# Substitutions in a minibinder against an antitoxin SocA-like Panacea domain-containing protein

Target sequence: MYNAIDLAKYIVTECYSKENPISNLQLQKILYFVQRDFLLRDDIAFLESIEAWQFGPVVPVVYYHFCGYGAMPITDKYSVNISEEDKTYIDKIVDEKSTMNPWDLVAETHKPNGAWEKVYDNGAGNHNVISIELIKEAG

Starting binder sequence: GVGKEAQSLLNKLINMIITGEKDLKGIFEKFEELKKKYGDDELVKRVYSAASKIYNKFLNGENGVSFKEFMELESLAYEAFKIDKEEQ

Modelled complex:
């Protein structure tokens, strides 16, 4: 289990090191899929809340940390402590998701009957927390 | 230059959309200032057009920005970033 900002720093550093830096919006979706992967393996990646926003799940503490970049790729590099075992799982998700068209990435989080859709509720649940139980069940 | 100024406004608008800011009048006035300053610059014409579409939705009481509209803003922000780099 990690601080969500430390996971985000690891993810953006990996993407930049592979000459494919990602935006804050892409980062939020990757964090969501990282958390879902951990939950499906009966683990928790981070405890910070995930909220349902218009363009998919967001970890607000991470969003506001990187919002100075606007829509631009995040190009800072960081050194953070992630176990080698956890890097294996995270890197697989990063490799798959960071190369997707950002629209397709958002669309995956909007899947019908998924955790985001159930909470966002066509806008009525905007900024509401998506529980880790719901992410595991309907993710 | 034009690249830097357009990028700054686009990134602010993008953040306002993502966070759900409801009042877009102030930011749109800045896009009008950009249009006045740079006239017929090709980037500025496209930026103003994209921002105007979103502002018109706000004026009509429409909530939310489509994925296509959001993609256009992000693409334009990246183009403005590239122009800013060339201006340096």
């Amino acid at each position: 289990m990690y601080n969500a900002i430390d996971l985000a720093k690891y993810i953006v550093t990996e993407c930049y090191s592979k000459e494919n830096p990602i935006s804050n919006l892409q980062l939020q979706k990757i964090l969501y899929f990282v958390q879902r992967d951990f939950l499906l393996r009966d683990d928790i990646a981070f405890l910070e809340s995930i909220e349902a926003w218009q363009f998919g799940p967001v970890v607000p503490v991470v969003y506001y940390h990187f919002c100075g970049y606007g829509a631009m790729p995040i190009t800072d590099k960081y050194s953070v402590n992630i176990s080698e075992e956890d890097k294996t799982y995270i890197d697989k998700i990063v490799d798959e998701k960071s190369t997707m068209n950002p629209w397709d990435l958002v669309a995956e989080t909007h899947k019908p009957n998924g955790a985001w859709e159930k909470v966002y509720d066509n806008g009525a649940g905007n900024h509401n927390v998506i529980s880790i139980e719901l992410i595991k069940e309907a993710g | 230059g034009v690249g830097k100024e357009a990028q700054s406004l686009l990134n602010k608008l993008i953040n306002m959309i993502i966070t759900g800011e409801k009042d877009l009048k102030g930011i749109f006035e800045k896009f009008e200032e950009l249009k006045k300053k740079y006239g017929d610059d090709e980037l500025v014409k496209r930026v103003y057009s994209a921002a105007s579409k979103i502002y018109n939705k706000f004026l009509n009481g429409e909530n939310g920005v489509s994925f296509k509209e959001f993609m256009e803003l992000e693409s334009l922000a990246y183009e403005a970033f590239k122009i800013d780099k060339e201006e340096q």

All structures and binding effects described here were predicted by computation rather than measured.

## Round 1: F67Y and M71V

In the starting design, the first reference, F67 of binder helix 4 lay against target F55, W103 and V106, and binder M71 also touched W103. Together, F67Y and M71V were predicted to diminish binding and were dropped. No reliable pose emerged, and the effects of the added hydroxyl and the shorter side chain could not be separated.

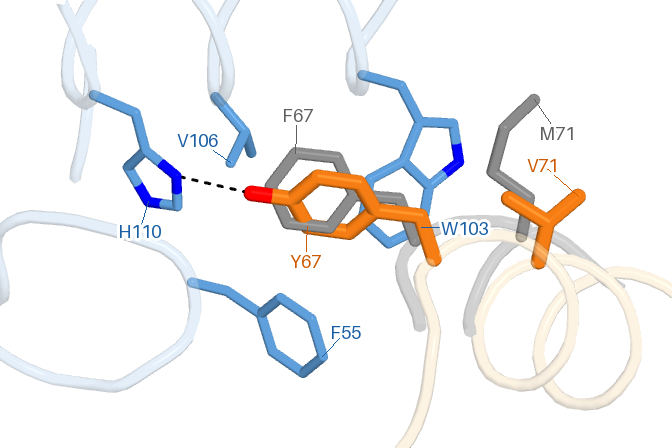
F67Y and M71V are shown with target F55, W103, V106 and H110, with old side chains gray, new ones orange and target residues blue. Each close-up shows one of several predicted models, with close polar atoms joined by dashes; only those that persist from model to model count as bonds in the text.

## Round 2: G64E

G64E replaced a binder loop glycine that only grazed target Q54. The variant was a far better predicted binder and became the reference. Glutamate rested against Q54 and hydrogen-bonded to target Y120, suggesting that its length and carboxylate reached polar partners unavailable to glycine.

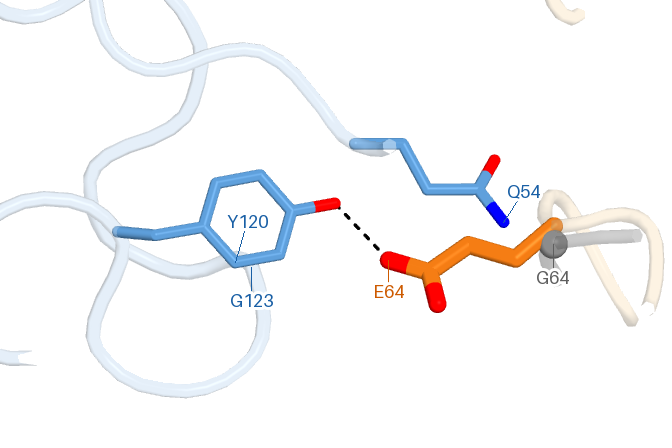
G64E is shown with target Q54, Y120 and G123.

## Round 3: T19W

Binder T19, in helix 1, touched target W53, Y63 and Y64, while its backbone hydrogen-bonded to target H127. T19W was computed to be highly unfavorable and was discarded. The variant could not be placed with confidence, perhaps because an indole was too large for the space among these aromatic rings.

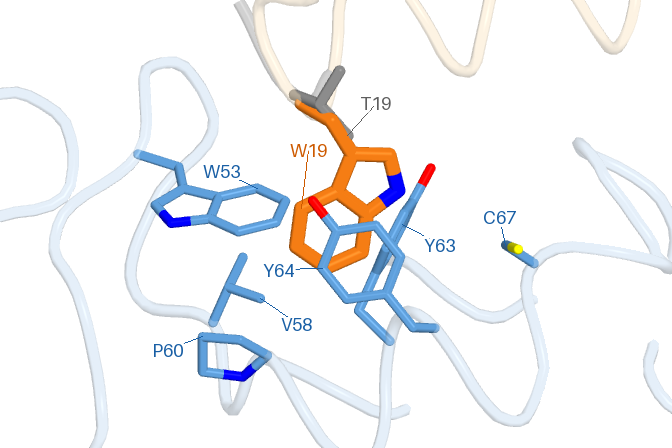
T19W is laid onto the earlier design's pose beside target W53, Y63 and Y64.

## Round 4: I18F

I18F changed a helix 1 isoleucine that sat against target W53 and Y63. It was predicted to destabilize the complex greatly and was not kept. Phenylalanine added target L25 and F55 to those partners, but binder N11 lost its hydrogen bond to the target A71 backbone, binder I14 left A71, and binder M71 left target W103. The ring probably gained its contacts by displacing the rest of the binder.

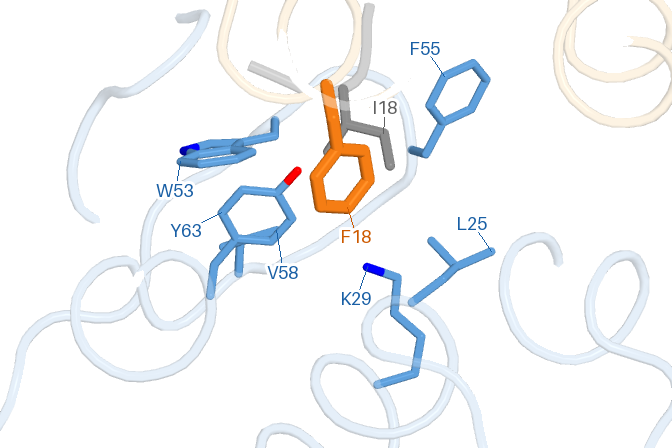
I18F is shown with target L25, W53, F55 and Y63.

## Round 5: F70W

In helix 4, binder F70 leaned on target F55. F70W was far inferior by the score, so phenylalanine stayed. No dependable pose was available to explain this, although the wider indole may have fitted poorly beside F55.

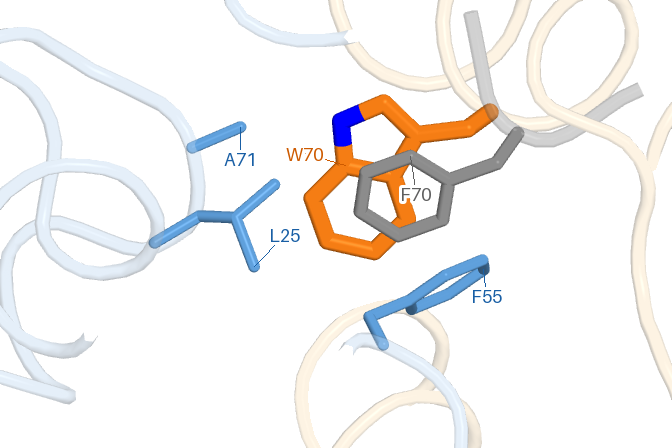
F70W is shown with target L25, F55 and A71.

## Round 6: N15Y and E74D

Binder N15, in helix 1, hydrogen-bonded to target Y63 and the backbone of target C67, while binder E74, in helix 4, touched target A71. N15Y with E74D was predicted to diminish binding sharply, and both were dropped. The bound arrangement was uncertain. Losing the compact amide was a plausible cause, but the shorter acid may also have contributed.

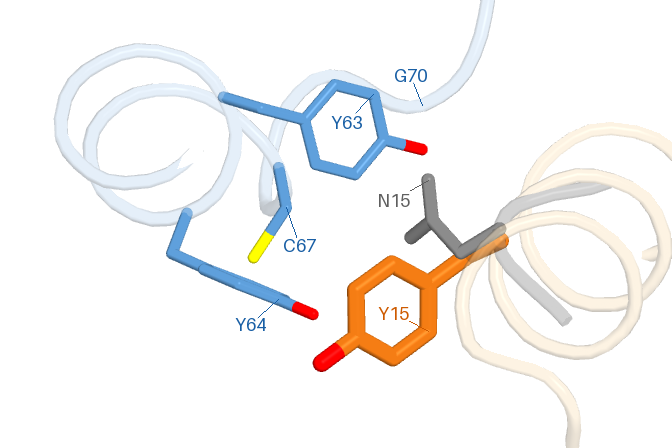
N15Y is shown with target Y63, Y64, C67 and G70.

## Round 7: I14V and I17V

I14V and I17V each removed one carbon from a helix 1 side chain. Binder I14 had contacted target A71, and I17 had only brushed target F55. The pair was predicted to stabilize the complex and joined G64E in the reference. The valines made the same contacts, which left the gain unexplained and attributable to neither alone.

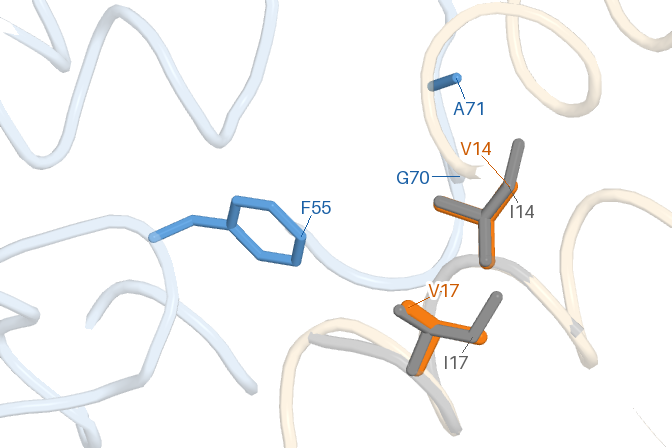
I14V and I17V are shown with target F55, G70 and A71.

## Round 8: N11H and V17M

On binder helix 1, N11 lay against target G70, and V17 skimmed target F55. Combining N11H and V17M gave a far poorer predicted binder, and the reference stood. No trustworthy pose resulted. Either larger side chain could have crowded the interface.

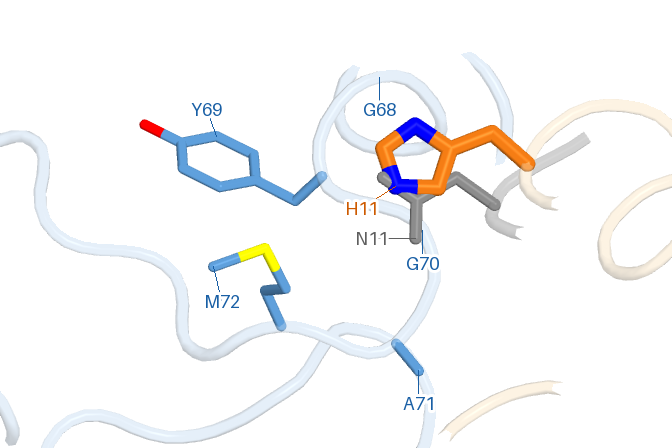
N11H is shown beside target G68 through M72.

## Round 9: V65I

Binder loop residue V65 hydrogen-bonded through its backbone to target Q54. V65I was computed to be unfavorable and was set aside. The backbone bond persisted and the extra carbon found no new partner, so the contacts did not account for the decline.

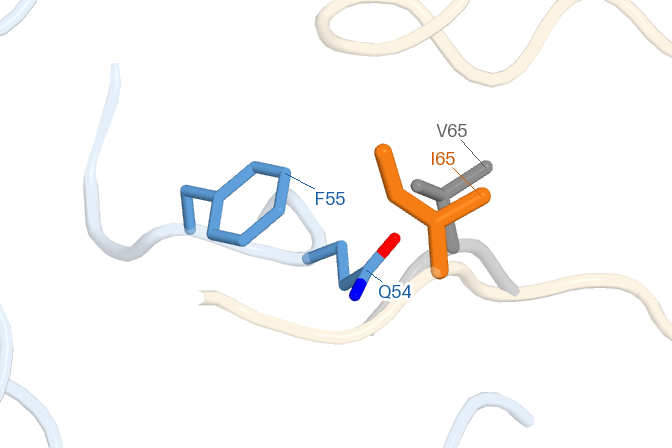
V65I is shown with target Q54 and F55.

## Round 10: I18W and V65W

I18W enlarged the helix 1 residue facing target W53 and Y63, and V65W enlarged the loop residue whose backbone bonded to target Q54. The pair was far inferior by the score and was rejected.

Binder W65 kept the backbone bond, W18 additionally reached target N24, L25, Q28, F55 and V58, and binder F67 gained target L25 and P102. However, binder T19, F67 and F70 lost target Y64, H110 and W103, respectively. As with I18F, bulk seemed to shift the existing fit, though neither tryptophan was tested alone.

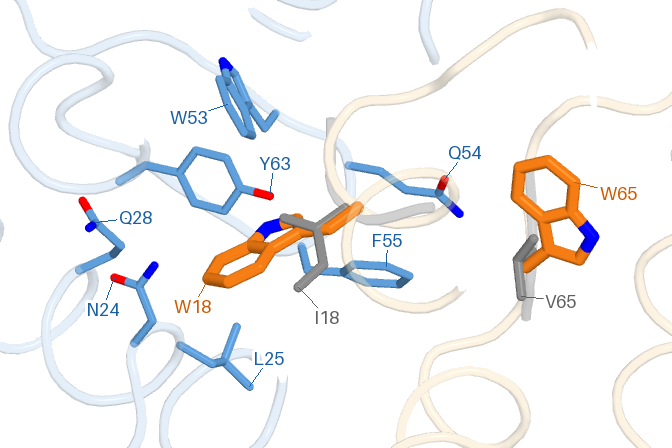
I18W and V65W are shown with target L25, W53, Q54, F55 and Y63.

## Round 11: N11Y

N11Y put a phenol ring where the helix 1 asparagine met target G70. It was predicted to destabilize the complex severely, and N11 remained. The binder had no well-defined placement. Because glycine lets a partner approach the backbone closely, there may have been little room for a ring.

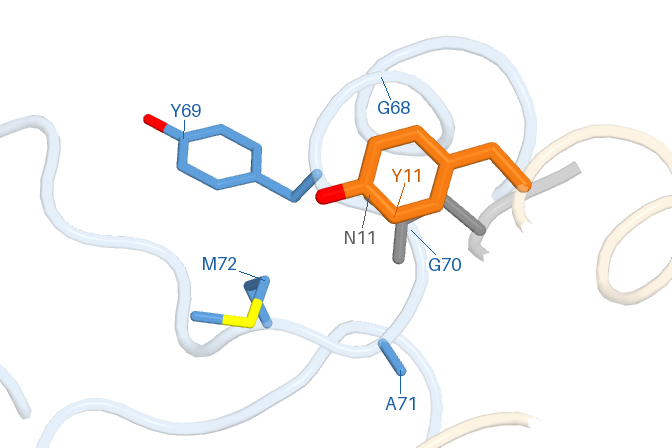
N11Y is shown beside target G68 through M72.

## Round 12: F67W and A77G

In binder helix 4, F67 contacted target F55, W103, V106 and H110, whereas A77 scarcely reached target M72. F67W with A77G left predicted binding about unchanged and was not adopted.

Tryptophan kept target F55 and W103 but exchanged V106 and H110 for L25. Binder F70 traded target W103 for L25, and binder V14 gained target G70. These gains and losses may have balanced, although the glycine's own effect was unknown.

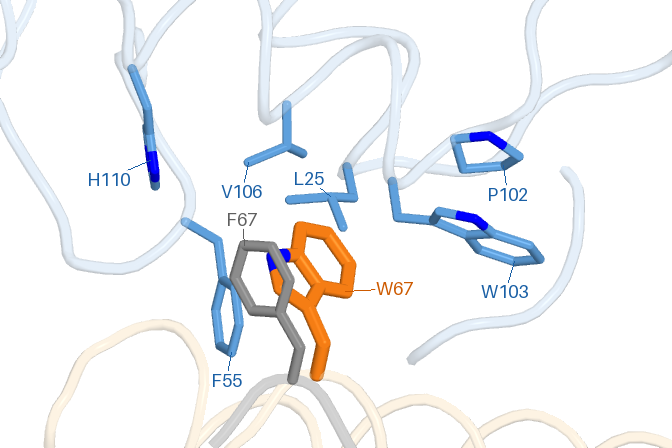
F67W is shown with target L25, F55, W103, V106 and H110.

## Round 13: A77W

A77W enlarged the helix 4 alanine at the edge of target M72. The substitution was computed to be strongly unfavorable and was discarded. Tryptophan made fuller contact with M72, but binder V14 lost the adjacent target A71, suggesting that the ring wedged helix 1 away from this loop.

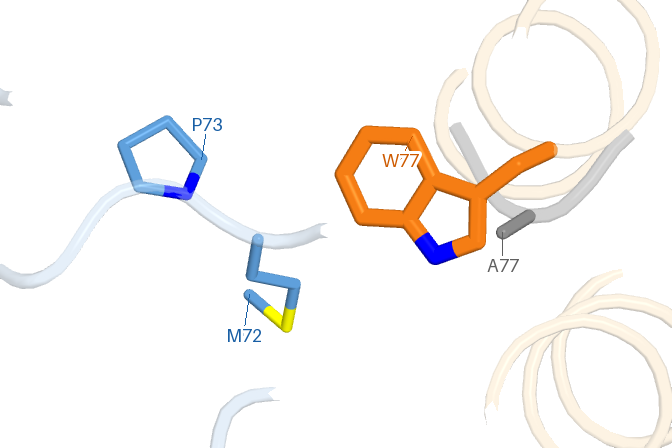
A77W is shown with target M72 and P73.

## Round 14: E64S

Binder loop residue E64 rested on target Q54 and hydrogen-bonded to target Y120. E64S yielded a poorer predicted binder, so glutamate was retained. Serine hardly touched Q54 and made no bond to Y120, supporting the inference that this position needed reach as well as polarity.

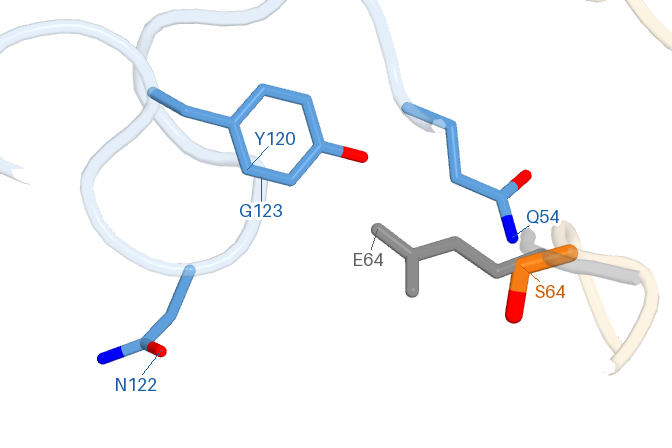
E64S is shown with target Q54, Y120, N122 and G123.

## Round 15: M71L

M71L replaced the helix 4 methionine lying against target W103. The variant was roughly equal by the score, and the reference kept methionine. Leucine preserved the contact, so either nonpolar side chain appeared able to cover the indole.

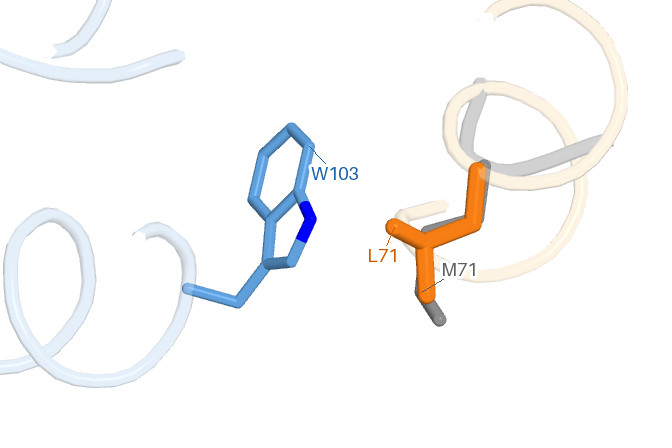
M71L is shown with target W103.

## Round 16: N15E

Binder N15 touched target C67 and hydrogen-bonded to its backbone and to target Y63. N15E was predicted to diminish binding greatly and was dropped. No convincing pose was obtained. Glutamate, being longer, charged and without a side-chain hydrogen-bond donor, probably could not reproduce the amide's bonds.

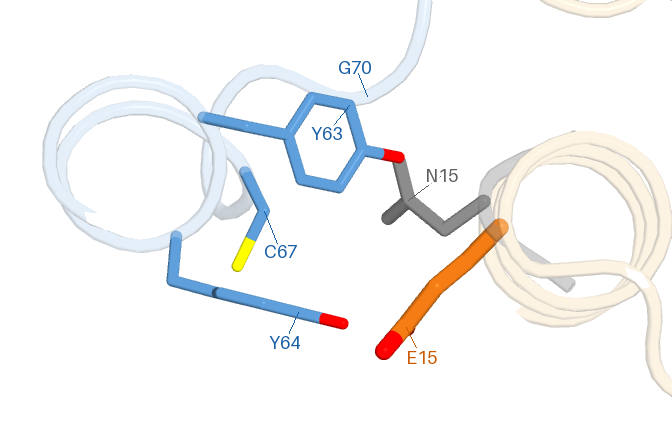
N15E is shown with target Y63, Y64, C67 and G70.

## Round 17: N11W

N11W introduced an indole at the helix 1 position that contacted target G70. It produced a far poorer predicted binder and was not retained. The pose was again unresolved, as in the histidine and tyrosine variants, consistent with a site too tight for rings.

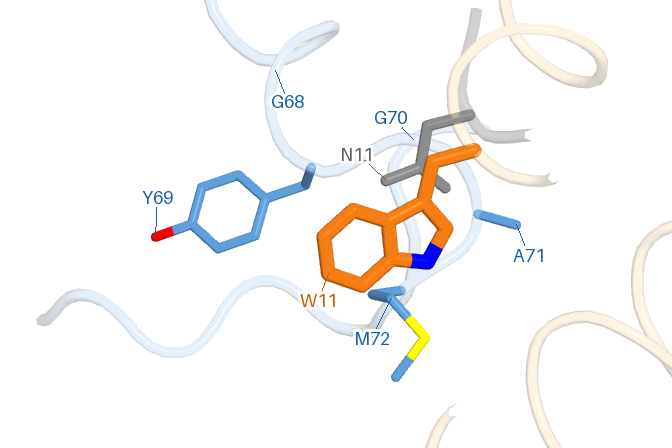
N11W is shown beside target G68 through M72.

## Round 18: Q7L

Binder Q7, in helix 1, made only glancing contact with target M72. Q7L was predicted to boost binding and entered the reference. Leucine settled against M72, probably because its nonpolar branch suited methionine better than a polar amide did.

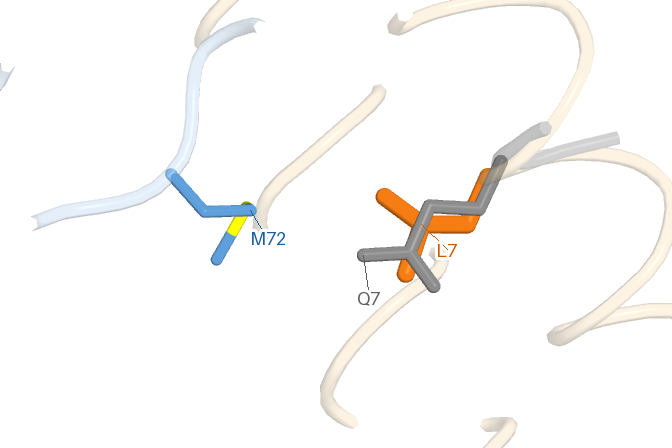
Q7L is shown with target M72.

## The design with Q7L, I14V, I17V and G64E

The best design overall carried these four substitutions and was a far better predicted binder than the start, with a confidently modelled interface.

Final binder sequence: GVGKEALSLLNKLVNMVITGEKDLKGIFEKFEELKKKYGDDELVKRVYSAASKIYNKFLNGENEVSFKEFMELESLAYEAFKIDKEEQ

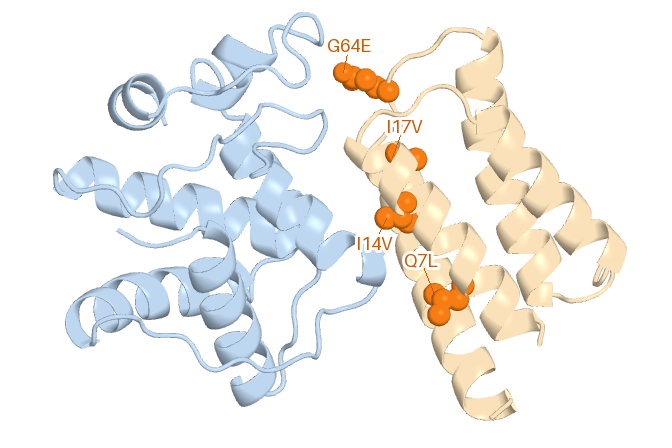
The whole final complex is shown with the target pale blue, the binder pale orange and the side chains that differ from the start as orange spheres.

## What the predictions favored against this target

On binder helix 1, the predictions favored compact side chains. N11 and N15 supplied amides that bonded to the target backbone at A71 and C67, with N15 also bonding to target Y63. Binder I18 and T19 fitted against target W53 and Y63, and valines at 14 and 17 were preferred as a pair. Leucine at 7 offered a nonpolar partner to target M72, which binder F81 also touched.

In the binder loop, the predictions favored glutamate at 64, long enough to reach target Q54 and Y120, and valine at 65, whose backbone bonded to Q54. On helix 4, the aromatic F67 and F70 and the nonpolar M71 covered the hydrophobic patch around target F55 and W103. Leucine was tolerated at 71, as was tryptophan at 67 when accompanied by A77G.

The changes to avoid were rings at binder positions 11, 18 and 19, tryptophan at 70 or 77, replacement of the amide at 15, a short side chain at 64 and extra bulk at 65. Added contacts did not improve predicted binding when they came at the cost of established ones elsewhere.